Side-chain swaps in a minibinder against Arcobacter hemerythrin

The target was hemerythrin from Arcobacter, a member of a family of non-heme iron proteins. Its site was a helical surface where aromatic and aliphatic side chains lay among lysines and glutamates.

Target sequence: MSKLKAFDKSKHVLNNKVIDVLHKEFLEIYNSVEVTSNASIKSKATELLAHTKRHFMEEEKLMDRYNYSRSMEHKNEHNKVLAELQFFIDKSHSAFGMNILKSYYIEKIPYWFDYHLASMDSDLVAYLNNYNLRTKKLKQEVN

Starting minibinder, 68 residues: NDEEQEEESRRFAEFVSESPSFKRRVIRLFREEIERLKERKEGEGGEEAEEIQEEIDELEYLLRLLTQ

Computed backbone of the complex, before any changes:
Amino acid sequence: MSKLKAFDKSKHVLNNKVIDVLHKEFLEIYNSVEVTSNASIKSKATELLAHTKRHFMEEEKLMDRYNYSRSMEHKNEHNKVLAELQFFIDKSHSAFGMNILKSYYIEKIPYWFDYHLASMDSDLVAYLNNYNLRTKKLKQEVN
Amino acid sequence: NDEEQEEESRRFAEFVSESPSFKRRVIRLFREEIERLKERKEGEGGEEAEEIQEEIDELEYLLRLLTQ
């Protein structure tokens, strides 16, 4: 089956092992959907919601551990995305609401995924990498 | 209540408007549904027609929020 959203190494690899695995898992779930099945769309959207909750929890642990300076802004975006996913899933009980959820799945989810990686997750990973280099350099100087 | 319904409508419009392609598809779906309801209303009378018109009015309100 051809993929709804192709993995693109230049966009989807940030070179943080934990974060990159979570992003690959997201795309695996997203691409496992049967787009012509309403039941499949609902099932996979629900599965993505659960995975995204775990994904954001792991990112927020890293933010807290390293006192990430943009932590509040990033967490607010996480809360907004989770509310959005839940909102469209909850509205999918009618045929019209289901058509909206399908459109959200196909159009908005991949848009948001790329935006979040490019704008927020990449900043977090850059921060973490800088922190590690500074810590390593300080230890060498003490020796 | 009316405050909760208005807040939900604005939240919907925000979620939809952030993605240009999602917004375009949602607008198309709203227009199609409004036309379907108008056709269905023509076959009804009395209370059923009024109920369909209320649904049309709600969808047209949301469509205006998206297309302003």
């Amino acid at each position: 089956m051809s993929k709804l959203k192709a993995f693109d190494k230049s966009k989807h690899v940030l070179n943080n092992k934990v974060i990159d695995v979570l992003h690959k898992e997201f795309l695996e779930i997203y691409n496992s959907v049967e787009v012509t099945s309403n039941a499949s769309i609902k099932s996979k959207a629900t599965e993505l919601l659960a995975h995204t909750k775990r994904h954001f929890m792991e990112e927020e642990k890293l933010m807290d551990r390293y006192n990430y300076s943009r932590s509040m802004e990033h967490k607010n975006e996480h809360n907004k995305v989770l509310a959005e996913l839940q909102f469209f899933i909850d509205k999918s009980h009618s045929a019209f609401g289901m058509n909206i959820l399908k459109s959200y799945y196909i159009e908005k989810i991949p848009y948001w995924f790329d935006y979040h990686l490019a704008s927020m997750d990449s900043d977090l990973v850059a921060y973490l990498n800088n922190y590690n280099l500074r810590t390593k350099k300080l230890k060498q100087e003490v020796n | 209540n009316d405050e909760e319904q208005e807040e939900e409508s604005r939240r919907f419009a925000e979620f939809v408007s952030e993605s240009p392609s999602f917004k375009r598809r949602v607008i198309r779906l709203f227009r199609e549904e409004i036309e379907r309801l108008k056709e269905r209303k023509e076959g009804e009378g009395g209370e059923e027609a009024e109920e369909i018109q209320e649904e049309i009015d709600e969808l047209e309100y949301l469509l205006r929020l998206l297309t302003q």

On the target, F87, F88, F96, I100, Y104 and Y111 offered nonpolar surface, while K80, E84, K91, E107 and K108 supplied charge. The binder's first helix laid F12 and F15 against target F87 and F88, and the following loop brought E18 and S19 to target K108 and Y111. Its second helix set F22 among target F88, S103, Y104, E107 and K108, then ran on toward target I100 and F96.

All structures and outcomes were computed rather than measured, with each effect judged by comparing predicted interfaces. Each candidate was built on the baseline, the best design up to that point, and compared with it.

The first candidate was S9A, which I'd call neutral for predicted binding. Position 9, in the binder's first helix, made no lasting contact with the target as either serine or alanine, so removing the hydroxyl had little to disturb. The starting design remained the baseline.

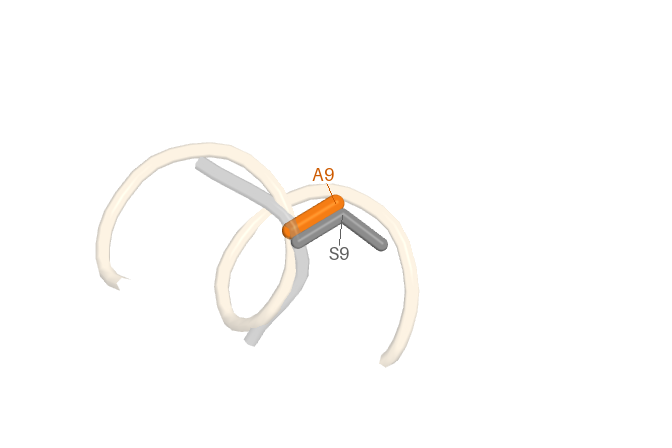
S9A, with no target residue near enough to draw; close-ups show the old side chain in gray, the new one in orange and target residues in blue. The close-ups each come from a single predicted structure, whose polar contacts are dashed; the description keeps to bonds found in a majority of the models.

In the E18Q and F22Y variant, the modelled bond with the target was far weaker than the baseline's. Binder E18 had formed salt bridges with target K80 and K108, and binder F22 had nestled against target F88 and Y104. The variant could not be placed reliably. Losing the charge or burying a hydroxyl might have been responsible, but the pairing did not separate them.

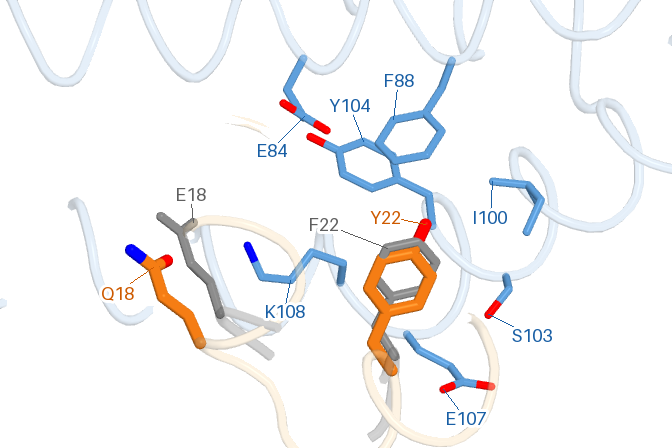
F22Y and E18Q, with target E84, F88, Y104, E107 and K108 among the residues drawn.

The V16Y and L29Q mutant was expected to bind far less avidly than the baseline. In the first helix, Y16 rested on target F88, which valine had only grazed. In the second, Q29 kept leucine's contact with target I100 and hydrogen-bonded to target S103 and the N99 backbone. However, binder E8 lost target F87 and K91, and binder F12 lost target F88, suggesting that the new contacts came at the cost of the first helix's fit.

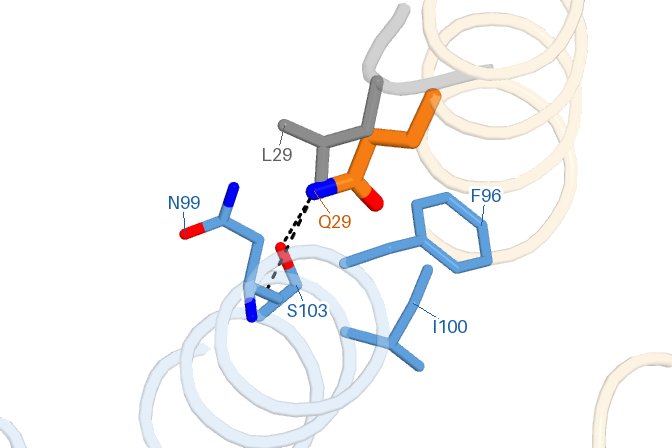
L29Q beside target F96, N99, I100 and S103.

With E18Y and E33M made together, binding was predicted to be much poorer. The swaps removed the loop charge that had paired with target K80 and K108 and replaced the second-helix glutamate lying on target F96. No dependable arrangement of the complex emerged, so the new contacts were unknown.

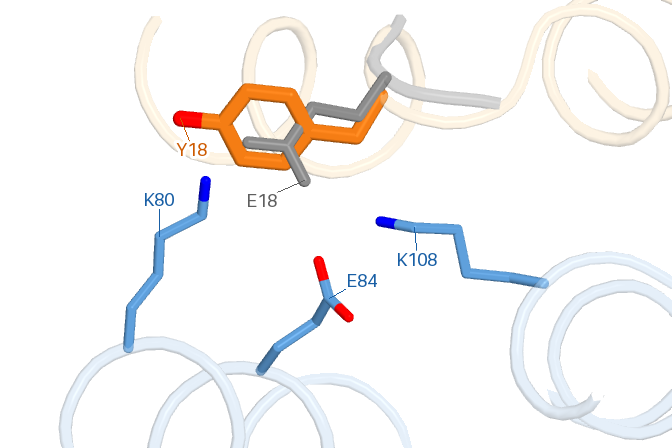
E18Y laid onto the earlier design's pose, with target K80, E84 and K108.

My read on E33V was a probable large loss in computed affinity. Binder E33 had leaned on target F96, and with valine the binder's position became uncertain. A short, beta-branched side chain may have reached the ring poorly or suited the helix less well, though no contacts were available to confirm this.

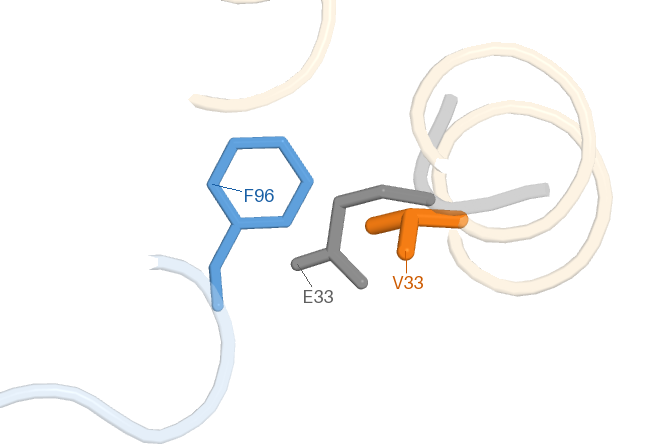
E33V next to target F96.

I'd call S19L a winner for predicted binding. Serine in the binder's loop had touched target K108 and Y111, and leucine kept those while also reaching target E107. Binder V16 settled onto target F88, although binder E18 lost its backbone hydrogen bond with target Y111. Leucine plausibly covered more of the tyrosine ring and the carbon stems of the charged residues. This candidate became the baseline.

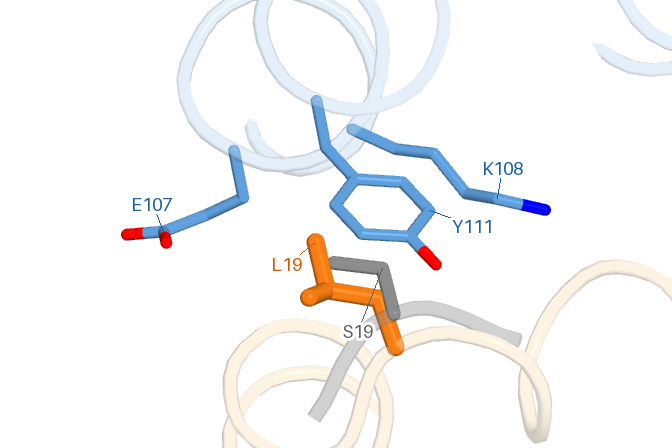
S19L among target E107, K108 and Y111.

In the D2Q variant, the predicted bond was about as strong as the baseline's. Position 2, at the start of the binder's first helix, had no stable contact with the target before or after, so its charge seemed to matter little. The swap was not kept.

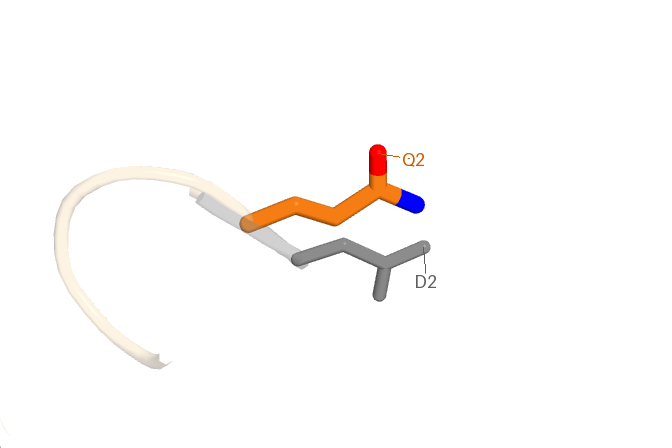
D2Q, with no target residue close enough to appear.

The F12M and L19H mutant was expected to bind less avidly than the baseline. Binder M12 still met target F87 and F88, while H19 held target K108 and Y111 but not E107. Binder R11 gained target F87, but binder V16 left target F88, and binder V26 and F30 left target I100. Nonpolar packing appeared to loosen across both helices, and either swap could have caused it.

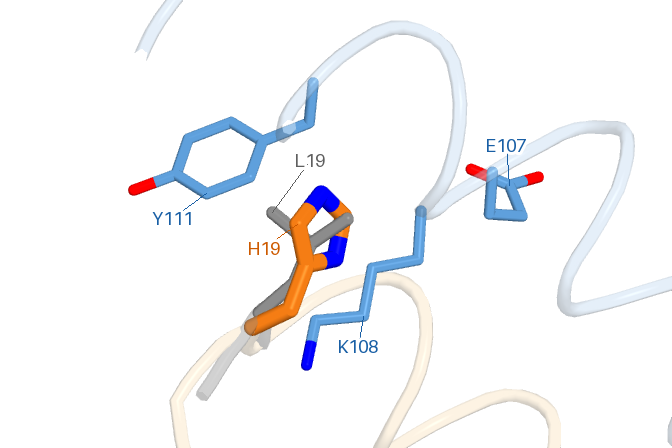
L19H with target E107, K108 and Y111.

With Q5R made, modelled binding was comparable. Neither glutamine nor arginine at this first-helix position engaged the target consistently. Binder R25 lost its contact with target S103 at no evident cost, and the baseline stood.

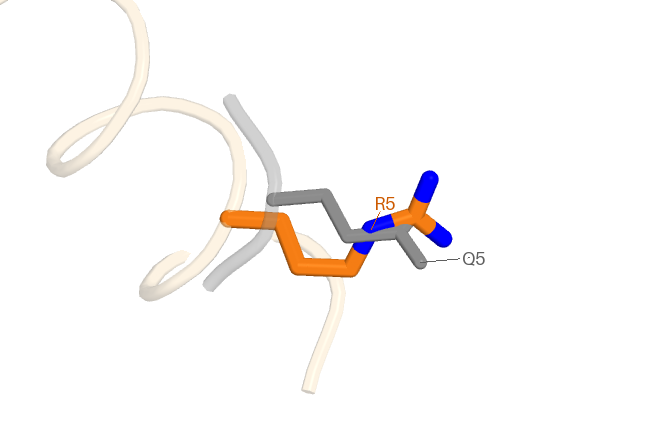
Q5R, with no target residue within drawing range.

My read on F12Y was probably no real difference in predicted affinity. Tyrosine preserved the first helix's contacts with target F87 and F88 and added target K91. The ring presumably did the same work with or without a hydroxyl, and the baseline kept its phenylalanine.

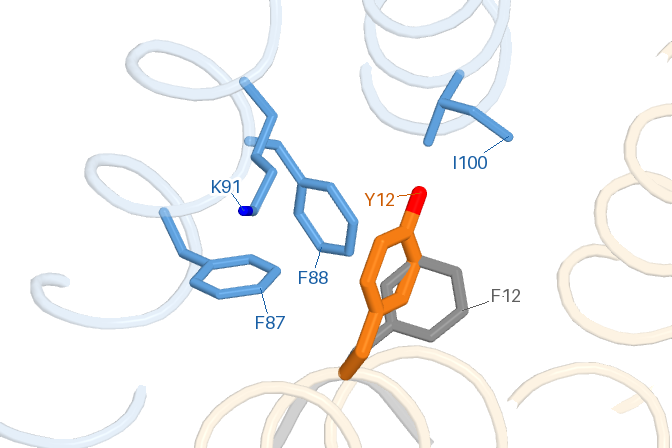
F12Y with target F87, F88, K91 and I100.

I'd call E33Q neutral for computed binding. Glutamine lay against target F96 just as glutamate had. Set beside the earlier valine, this suggested that length and shape mattered more than charge at binder position 33. The swap was not carried forward.

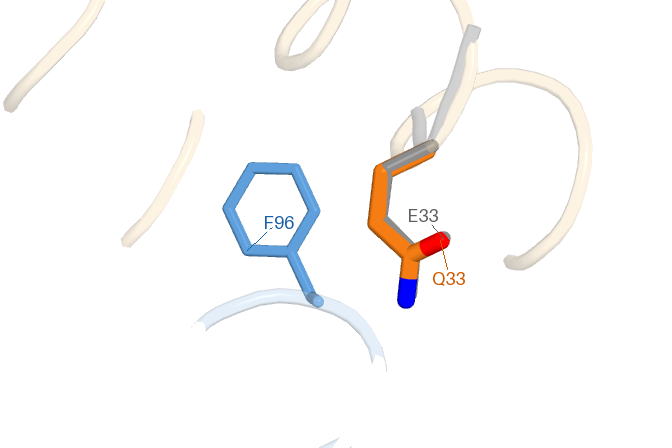
E33Q beside target F96.

In the L19F variant, the modelled bond was weaker than the baseline's. The ring kept target K108 and Y111 and reached W112, but gave up E107. Binder E18 came near the like charge of target E77, and binder R25 slipped off target S103. Phenylalanine may have been bulky enough to shift the loop, so a larger nonpolar group was no automatic advantage.

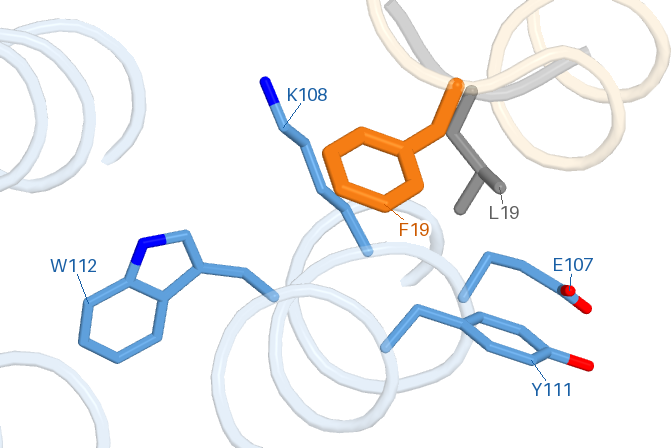
L19F with target E107, K108, Y111 and W112.

The L19R and F30N mutant was predicted to bind much less avidly than the baseline. Arginine retained none of leucine's steady contacts with target E107, K108 and Y111. In the second helix, N30 kept target F96 but lost I100. New contacts from binder R11 to target F87 and binder F12 to target I100 did not compensate. A positive charge near target K108 was a plausible problem, though arginine was not tested alone.

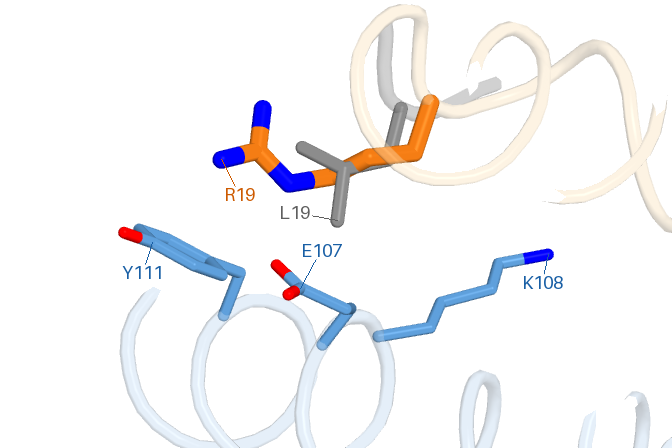
L19R with target E107, K108 and Y111.

With E18N and L19I made, binding was expected to be far poorer. Binder N18 offered a hydrogen bond to target K108 in place of glutamate's salt bridges to target K80 and K108 and its packing against K108 and Y111. Binder I19 missed target E107, and binder R25 lost target S103. The shorter, uncharged asparagine and the different branching of isoleucine could each have weakened the loop's hold.

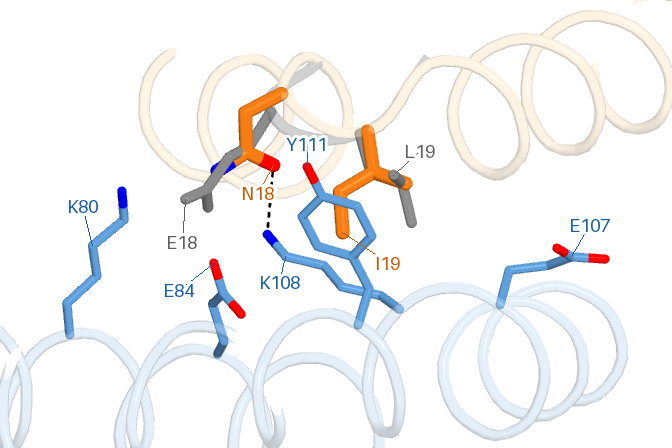
E18N and L19I with target K80, E84, E107, K108 and Y111.

My read on F22E was a probable steep drop in modelled affinity. The binder's phenylalanine had filled the space among target F88, S103, Y104, E107 and K108, and the variant had no trustworthy placement. Glutamate likely fitted badly because it removed the ring and put a negative charge into a largely nonpolar hollow beside target E107.

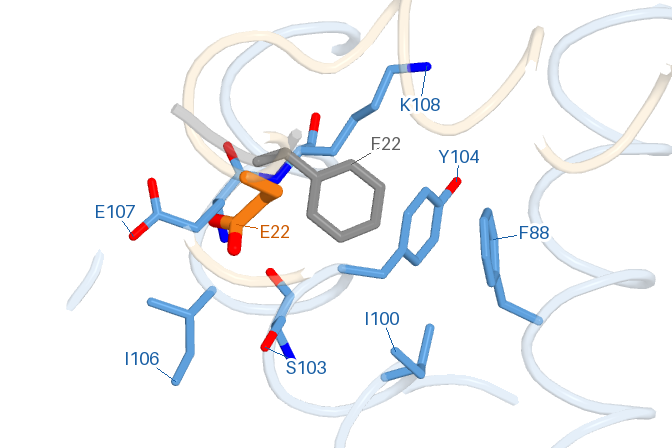
F22E laid onto the earlier design's pose, with target residues including F88, S103, Y104, E107 and K108.

I'd call R25S with F30T a winner for predicted binding. Both lay in the second helix. Binder R25 had touched target S103 and formed a salt bridge with target E107, whereas S25 hydrogen-bonded to E107. Binder T30 kept target F96 and released I100. Meanwhile binder F12 gained target K91 and I100, and binder V16 lost target F88. Smaller side chains may have let the helices settle differently, but neither swap could be credited alone. Both joined S19L in the baseline.

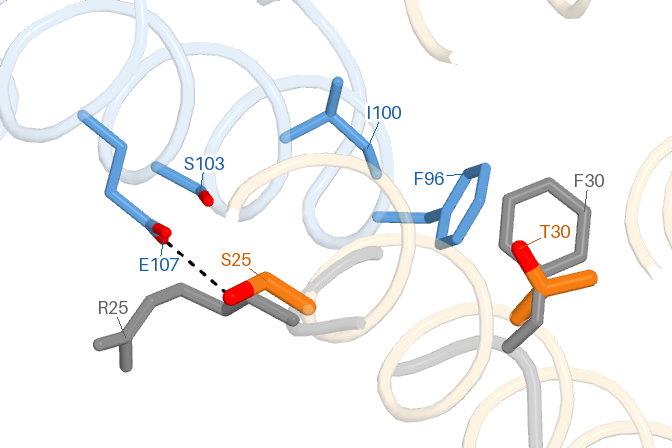
R25S and F30T with target F96, I100, S103 and E107.

In the E33S variant, the computed bond was weaker than the new baseline's. Serine only brushed target F96, where glutamate had rested against it. Binder F12 picked up that ring, but binder E18 lost target Y111 and binder S21 lost its hydrogen bond to target E107. As with valine, the side chain was probably too short for this position.

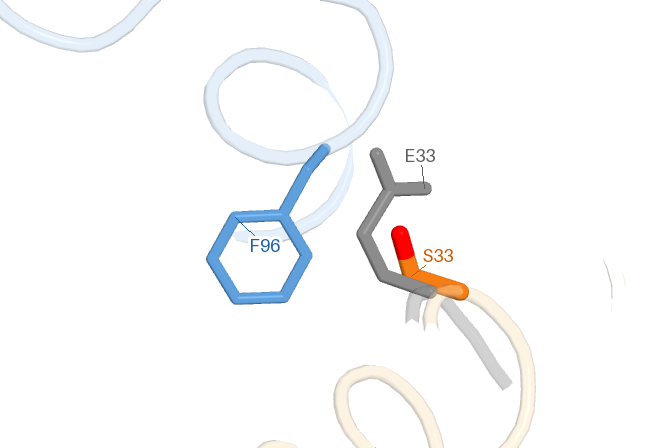
E33S near target F96.

The F12Y and F15Y mutant was expected to bind much as the baseline did. Both first-helix rings stayed on target F87 and F88, although Y12 lost target K91 and Y15 lost target A83. Binder E8 gained packing against target K91, while binder E18 lost its packing against target K108 and Y111. The preserved aromatic contacts apparently sufficed, and the baseline was unchanged.

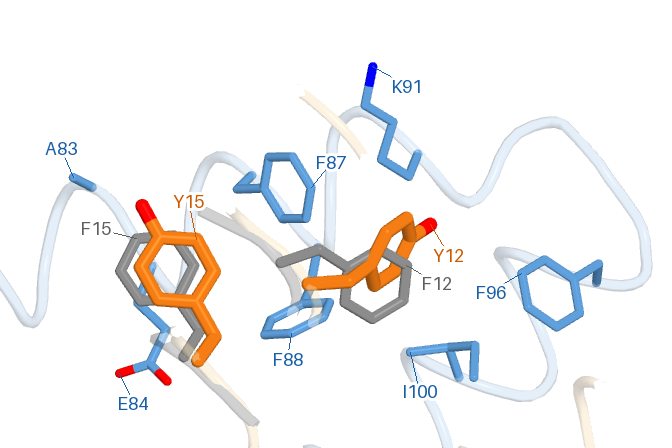
F15Y and F12Y with target residues including A83, E84, F87, F88, K91 and I100.

With F15Y and S21G made, predicted binding was again comparable. Binder Y15 kept target E84, F87 and F88 and the backbone hydrogen bond with target K108, but lost A83. Glycine, early in the second helix, gave up serine's hydrogen bond to target E107, and binder E18 again lost packing against target K108 and Y111. The serine's bond therefore seemed dispensable here. Neither swap was kept.

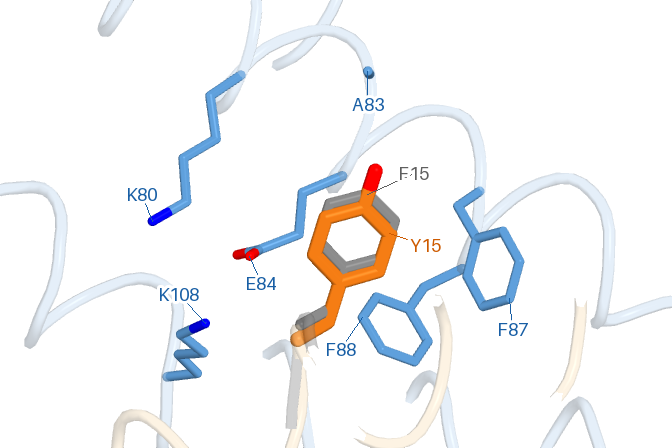
F15Y with target K80, A83, E84, F87, F88 and K108.

The best design overall carried S19L, R25S and F30T. It was predicted to bind far better than the starting design, and its interface was modelled with confidence.

Final sequence: NDEEQEEESRRFAEFVSELPSFKRSVIRLTREEIERLKERKEGEGGEEAEEIQEEIDELEYLLRLLTQ

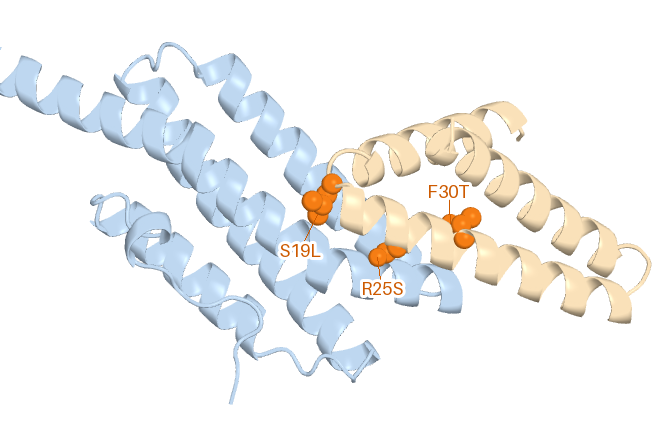
The whole final complex, with the target in pale blue, the binder in pale orange and the side chains that differ from the start as orange spheres.

Taken together, the predictions favored aromatic rings at binder positions 12 and 15 over target F87 and F88, where tyrosine served about as well as phenylalanine. They favored phenylalanine at binder position 22, against target F88 and Y104. Glutamate there was very costly, and tyrosine appeared only in a pair that fared badly. In the loop, they favored glutamate at 18, facing target K80 and K108, though it was only ever replaced alongside another swap. Leucine at 19, on target K108 and Y111, outdid both serine and phenylalanine. Its contact with target E107 was absent from the final model, so overall fit seemed a better explanation than that contact alone.

Along the binder's second helix, the predictions favored the small polar pair S25 and T30, with nonpolar V26 and L29 retained on target I100 and a long polar side chain, glutamate or glutamine, at 33 against target F96. Swaps at binder positions 2, 5 and 9, away from the interface, gained nothing. The changes to avoid were a charge at 22, a short side chain at 33 and a bulky ring at 19. On the weaker evidence of paired swaps, the predictions also went against removing the charge at 18, placing histidine, arginine or isoleucine at 19, and combining V16Y with L29Q.